Mutating a minibinder against an Acidobacteriota hydrolase

The target is a hydrolase from an Acidobacteriota bacterium, possibly a single domain of it: MSELLDRGRSVLVVIDVQEKLFPAVFDHERVLRKIDLLIAAANTFEIPVVLTEQYPAGLGPTIGEIRDLLPGTRALEKTHFSCVSSPGFSEHIYGLGRNQIVLAGIETHVCVAQTALELDFQGESVFLAADATSSRRPMDFEIGLRRLGRSGIAVTTAESVVYEWLRRAGTEEFRRLRSRLKEG

The starting design is a 64-residue minibinder: VLDDDDPDAEYEVIALVIHTSPDGSSVTLRTKPVRLRRRDLTLEGDLWVVRRPGGTTIKVFEFL

Co-folded model of the target and the binder:
Amino acid sequence: MSELLDRGRSVLVVIDVQEKLFPAVFDHERVLRKIDLLIAAANTFEIPVVLTEQYPAGLGPTIGEIRDLLPGTRALEKTHFSCVSSPGFSEHIYGLGRNQIVLAGIETHVCVAQTALELDFQGESVFLAADATSSRRPMDFEIGLRRLGRSGIAVTTAESVVYEWLRRAGTEEFRRLRSRLKEG
Amino acid sequence: VLDDDDPDAEYEVIALVIHTSPDGSSVTLRTKPVRLRRRDLTLEGDLWVVRRPGGTTIKVFEFL
Repeated sequence: MSELLDRGRSVLVVIDVQEKLFPAVFDHERVLRKIDLLIAAANTFEIPVVLTEQYPAGLGPTIGEIRDLLPGTRALEKTHFSCVSSPGFSEHIYGLGRNQIVLAGIETHVCVAQTALELDFQGESVFLAADATSSRRPMDFEIGLRRLGRSGIAVTTAESVVYEWLRRAGTEEFRRLRSRLKEG
Repeated sequence: VLDDDDPDAEYEVIALVIHTSPDGSSVTLRTKPVRLRRRDLTLEGDLWVVRRPGGTTIKVFEFL
């Protein structure tokens, strides 16, 4: 993948960061910091954010720290691991008018990986903020990222995403995001 | 021959995938395999095309 992210072409998809799943992935505090950064940047640039939830009746809703950043956003519920296989997901994404899909969430090697591969196979431009993802086991995380990189998914980091949306320093958007970028 | 009676019929194709910015100021091109649904395909002249609101256009070279 050789193109830069464009704030006018991007949508952020945050996958399955739910109360009963999230504490089990390794380094989940880092994942939350990176997702917080991505959402703050998306809000700053008016980039749409899509939330998904796997079987929330059993696994609980998206964690409060994320919900609080997105008042009024309702999660798309699913029982398929790939978001693409969930009825209506692709139509929802296409309706947002964006062709760069930035993925974050859990688990890297399951819902995130399957969604990334299927979006890519549908012909969208897929970027994975790797440090905004995790799995229960580091091996699944590491191998999942390696597989995705070899498959043509743009494997990147949350900070790299935000700097590509910014493009240059000295902007009001850069000043609004500076403290989160320093903490990341 | 495409199945006009099944809008969810899927086809694997070799296609030119074109991504444009909303203002048309940037364009990327990639030839690659993609999976497309019958409902999304439109015949423009002799060429099967998918056009999405986000500026993704897919022009089919070959059905696999």

Nothing here is measured in a lab: the structures and the effect of each mutation are all computed predictions.

Q: The first trial makes Glu12Asp in the binder's first strand and Val34Ala in its second. How does the design fare?

A: It comes out behind in the prediction, so the starting sequence remains the working design. Glu12 rests against the target's Phe121, whereas the shorter Asp12 holds no lasting contact. Val34 grazes the target's Phe121 and Gly123, and Ala34 grazes only Phe121. Less cover for that aromatic ring may be the cost, though neither mutation is tested separately.

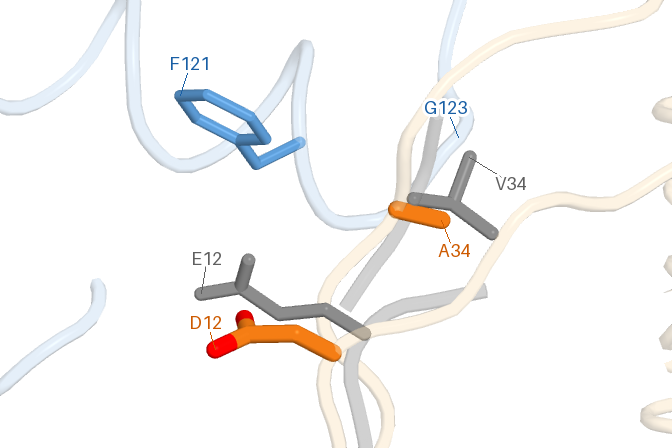
Glu12Asp and Val34Ala, with old side chains in gray, new ones in orange, and the target's Phe121 and Gly123 in blue. In every panel, a dashed line is a polar contact in that particular model; the text counts only contacts that most of the models share.

Q: What happens when Glu12Val is paired with Pro22Ser, in a binder loop?

A: The pair comes out ahead in the prediction, and both mutations enter the working design. Val12 lies against the target's Phe121 as glutamate did, but an uncharged, nonpolar side chain is plausibly a better neighbor for the ring. In the loop, Pro22 touches the target's Gly8 and Arg9, while Ser22 keeps only Gly8. This trial alone cannot divide the credit.

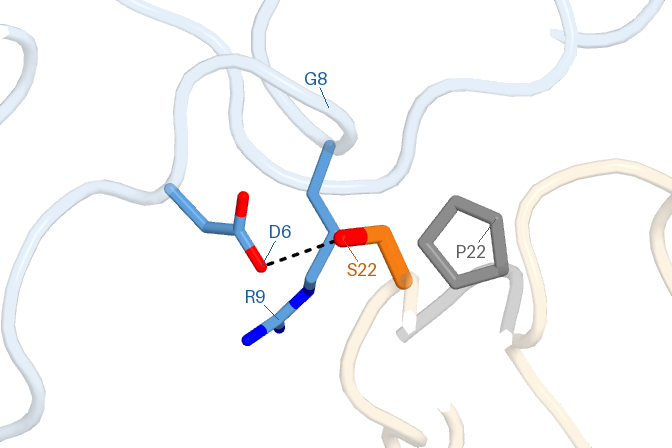
Pro22Ser beside the target's Asp6, Gly8 and Arg9.

Q: Val12Glu restores the binder's original glutamate and leaves Ser22 in place. What is the result?

A: The reversal comes out behind in the prediction, and Val12 stays. Both side chains meet the target's Phe121, so the difference probably lies in their chemistry: a carboxylate beside a hydrophobic ring gives up some contact with water for little return. Valine also suits a strand well. With position 12 isolated, valine earns credit of its own.

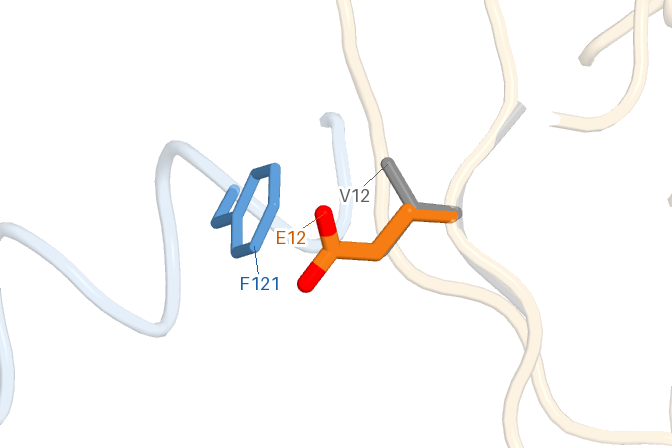
Val12Glu beside the target's Phe121.

Q: What does Leu36His, in the binder's second strand, do?

A: In the prediction it comes out behind, and it is dropped. Leu36 only brushes the target's Gln122, while His36 presses against that residue and hydrogen bonds to its backbone. Elsewhere, the binder's His19 and Arg30 gain hydrogen bonds, and its Val34 settles on the target's Phe121. However, His19 leaves the target's Ser125, and the binder's Thr56 loses both its hydrogen bond and its packing with the target's Glu124. These losses may outweigh the new bonds.

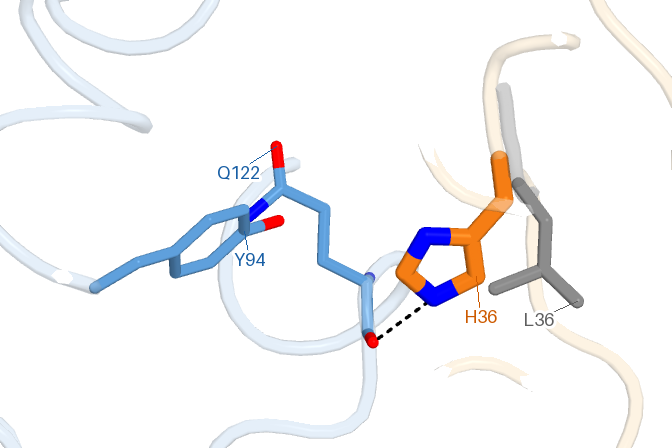
Leu36His with the target's Tyr94 and Gln122.

Q: How does the binder respond to Ser22Asn in the loop together with Pro33Ile in the second strand?

A: It comes out about level in the prediction, and neither mutation is kept. Ser22 sits against the target's Gly8, whereas Asn22 only skims the target's Gly8 and Gly97. Ile33, like proline, hardly reaches the target's Phe121, although the binder's Val34 now leans on that ring. Both mutated positions seem to lie at the margin of the interface.

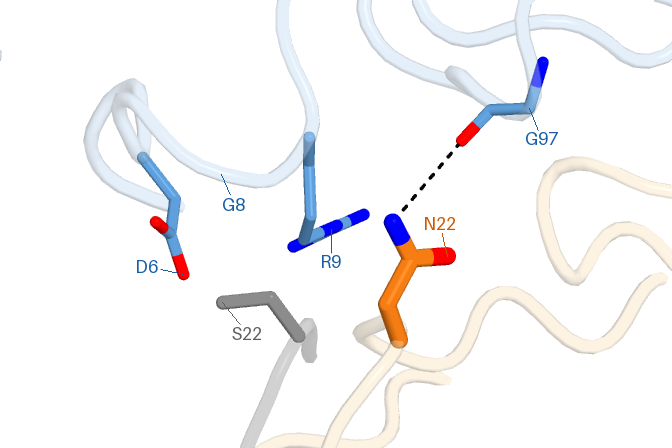
Ser22Asn with the target's Asp6, Gly8, Arg9 and Gly97.

Q: Gly54Lys changes another binder loop, and Thr56Tyr changes the fifth strand just beyond it. What is their joint effect?

A: The design comes out far behind in the prediction, and both are discarded. Beforehand, the backbone of Gly54 hydrogen bonds to the target's Asn99, and Thr56 both touches and hydrogen bonds to the target's Glu124. Afterward the binder cannot be placed reliably on the target, so there are no new contacts to interpret. The larger side chains may crowd this patch, but either mutation could be responsible.

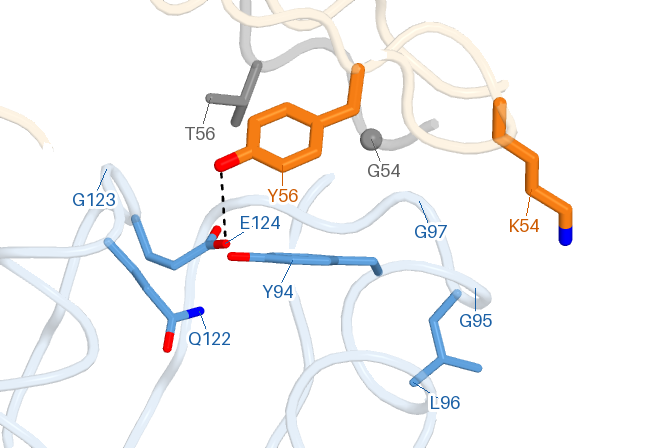
Gly54Lys and Thr56Tyr with target residues including Tyr94, Gly97, Gln122 and Glu124.

Q: What if Leu36His is combined with Arg52His, in the binder's fourth strand?

A: This combination comes out far behind in the prediction and is not carried forward. Arg52 lies along the target's Tyr94, hydrogen bonds to it and to the backbone of the target's Gln122, and forms a salt bridge with the target's Glu124. The shorter, mostly neutral His52 still touches Tyr94 and hydrogen bonds to Glu124, but loses the salt bridge and the other bonds. His36 again bonds to the Gln122 backbone, and the binder's Thr56 no longer packs against Glu124. Since Leu36His alone costs less, losing the arginine probably adds to the damage.

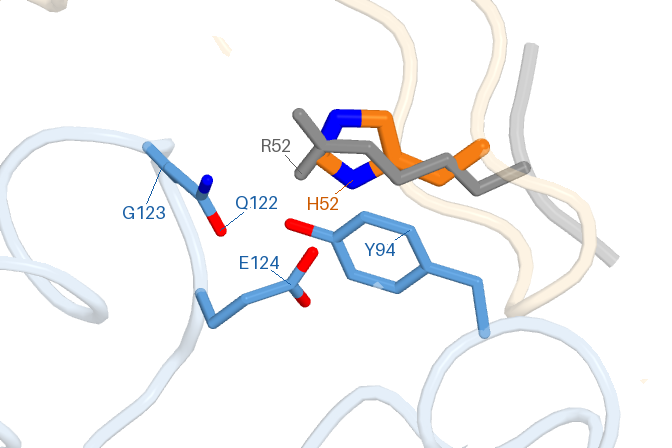
Arg52His with the target's Tyr94, Gln122, Gly123 and Glu124.

Q: Where does Pro33Leu, in the binder's second strand, leave the design?

A: The prediction is about even, so Pro33 remains. Proline and leucine each make only glancing contact with the target's Phe121. Extra hydrophobic bulk presumably adds little when it does not settle against the target.

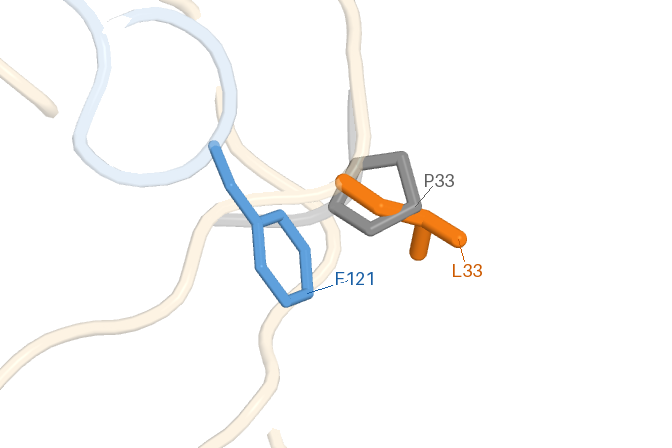
Pro33Leu near the target's Phe121.

Q: How does Gly54Asn, alone in its binder loop, compare with the working design?

A: It comes out ahead in the prediction and is adopted. Asn54 preserves glycine's backbone hydrogen bond to the target's Asn99 and nestles among the target's Tyr94, Gly97, Arg98 and Asn99. It also hydrogen bonds to the Arg98 backbone and to the target's Glu124. A compact amide, able to donate and accept hydrogen bonds, appears to fill a polar space that glycine leaves empty.

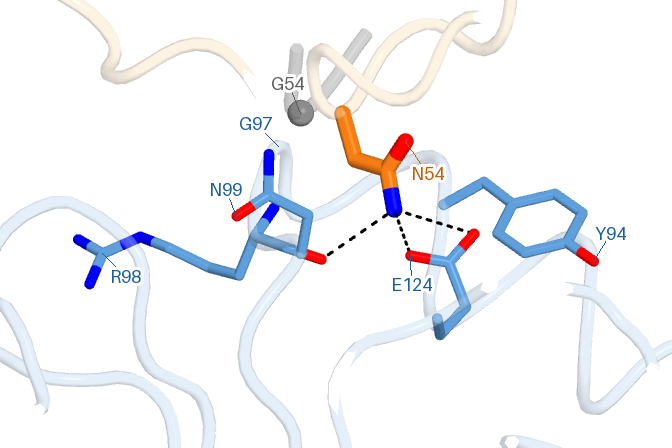
Gly54Asn with the target's Tyr94, Gly97, Arg98, Asn99 and Glu124.

Q: What follows from Phe61Leu, in the binder's fifth strand?

A: The two designs come out roughly tied in the prediction, and Phe61 is retained. Neither side chain has a persistent contact with the target, which fits the lack of an effect.

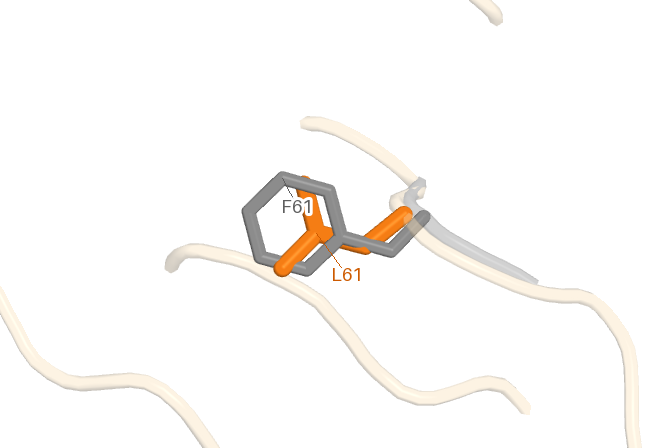
Phe61Leu, with no target residue close enough to be drawn.

Q: Arg35Lys, in the binder's second strand, is made together with Asn54Gln. How do they fare?

A: They come out far behind in the prediction, so Arg35 and Asn54 stay. Lys35 keeps the packing and the backbone-to-backbone hydrogen bond with the target's Phe121, but lacks arginine's salt bridge to the target's Glu118. Gln54 keeps most of asparagine's contacts, but lacks the hydrogen bond to the backbone of the target's Arg98. Either loss could matter. The result suggests that preserving a charge or an amide is not enough when reach and shape change.

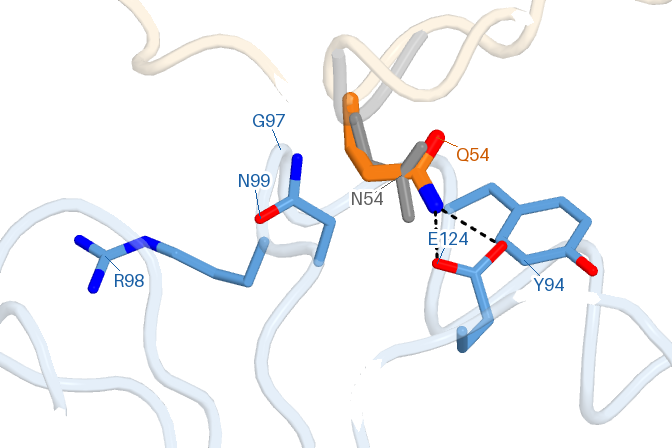
Asn54Gln with the target's Tyr94, Gly97, Arg98, Asn99 and Glu124.

Q: What is the effect of Thr42Val, in the binder's third strand?

A: It comes out about level in the prediction and is left out. Position 42 has no stable contact with the target in either form. The binder's Arg52 loses its hydrogen bond to the target's Tyr94, which hints that this particular bond is dispensable.

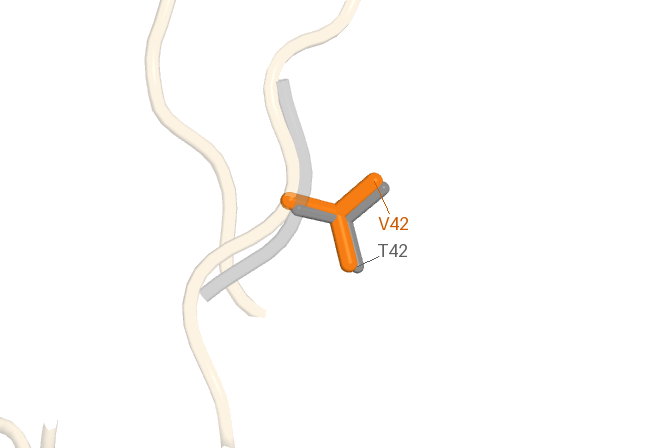
Thr42Val, with no target residue near enough to show.

Q: Pro33Phe puts an aromatic ring on the binder's second strand. What happens?

A: The prediction hardly moves, and the working design keeps proline. Two aromatic rings can stack, but Phe33 only brushes the target's Phe121, as proline, isoleucine and leucine do here. The position seems poorly placed to use that ring.

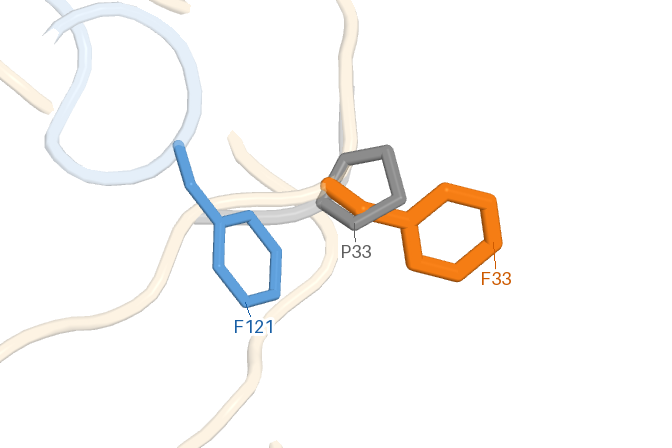
Pro33Phe near the target's Phe121.

Q: How does the binder's loop mutation Ser22Asn do on its own?

A: It comes out about even in the prediction, and Ser22 stays. In the current working design, serine only grazes the target's Gly8, and asparagine adds a similarly faint touch on the target's Gly97. The binder's Val34 gains contact with the target's Gly123, without evident benefit.

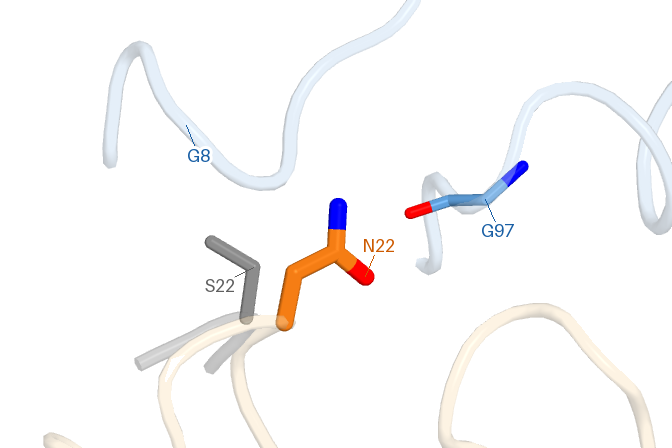
Ser22Asn with the target's Gly8 and Gly97.

Q: What does Thr57Val, in the binder's fifth strand, bring?

A: The mutation comes out ahead in the prediction and joins the working design. Neither residue holds a contact with the target, so local contacts do not explain the gain. Farther away, the binder's Ser22 gains hydrogen bonds to the target's Asp6 through both backbone and side chain, and the binder's His19 trades the target's Ser125 for the target's Arg9. Valine may subtly alter how the sheet sits, but that is an inference.

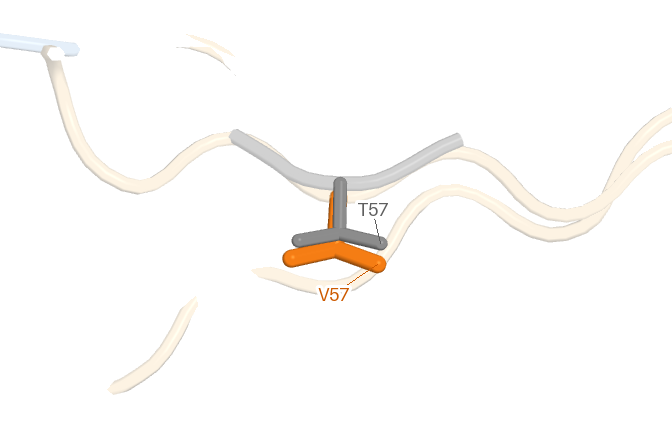
Thr57Val, with no target residue within drawing distance.

Q: What does the same substitution do at the neighboring binder position, as Thr56Val?

A: Here it comes out far behind in the prediction, and Thr56 is kept. Valine is close to threonine in shape but has no hydroxyl. The hydrogen bond and packing with the target's Glu124 disappear, and Val56 rests on the target's Asn99 instead. The binder's His19 also shifts from the target's Arg9 and Asn99 back to Ser125. The hydroxyl's bond to the carboxylate therefore looks like an important anchor.

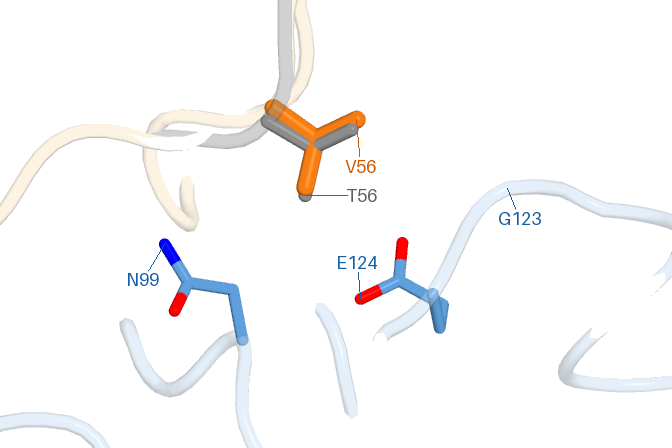
Thr56Val with the target's Asn99, Gly123 and Glu124.

The best design overall carries Glu12Val, Pro22Ser, Gly54Asn and Thr57Val. It comes out far ahead of the start in the prediction, and its interface is modelled with confidence.

Its sequence is: VLDDDDPDAEYVVIALVIHTSSDGSSVTLRTKPVRLRRRDLTLEGDLWVVRRPNGTVIKVFEFL

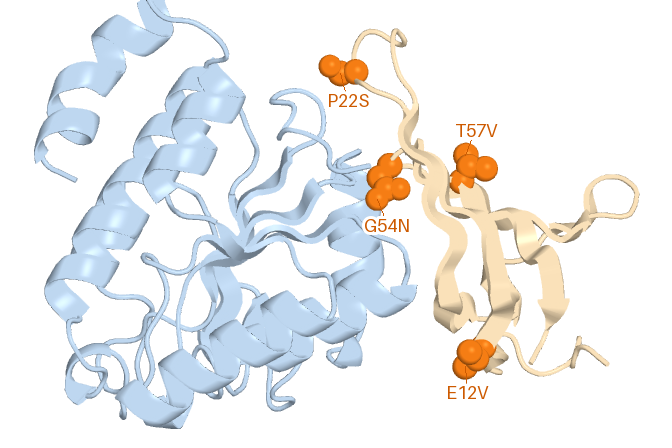
The whole final complex, with the target in pale blue, the binder in pale orange and the side chains that differ from the start as orange spheres.

Against this target, the predictions favor a closely fitted polar network around the target's Glu124, Tyr94 and loop from Gly97 to Asn99. The binder supplies it with a long, positive arginine at 52, a short amide at 54 and a small hydroxyl-bearing side chain at 56, all of which reach Glu124. At the target's Phe121, they favor a nonpolar valine at binder position 12, along with the binder's Arg35, which pairs with the Phe121 backbone and forms a salt bridge to the target's Glu118. Valine is also preferred at binder position 57, apparently for an indirect reason.

The modelled interface further joins the binder's Arg30 and Lys32 to the target's Asp120, and the binder's His19 to the backbone of the target's Gly123, though no trial varies these positions. Binder positions 33, 42 and 61 are indifferent to the substitutions tried, as is position 22 to asparagine before its bonds to the target's Asp6 appear.

In the binder, the predictions disfavor an acidic residue at 12, histidine at 36 and loss of the hydroxyl at 56. On the evidence of paired mutations only, they also argue against histidine at 52, lysine at 54 with tyrosine at 56, and lysine at 35 with glutamine at 54.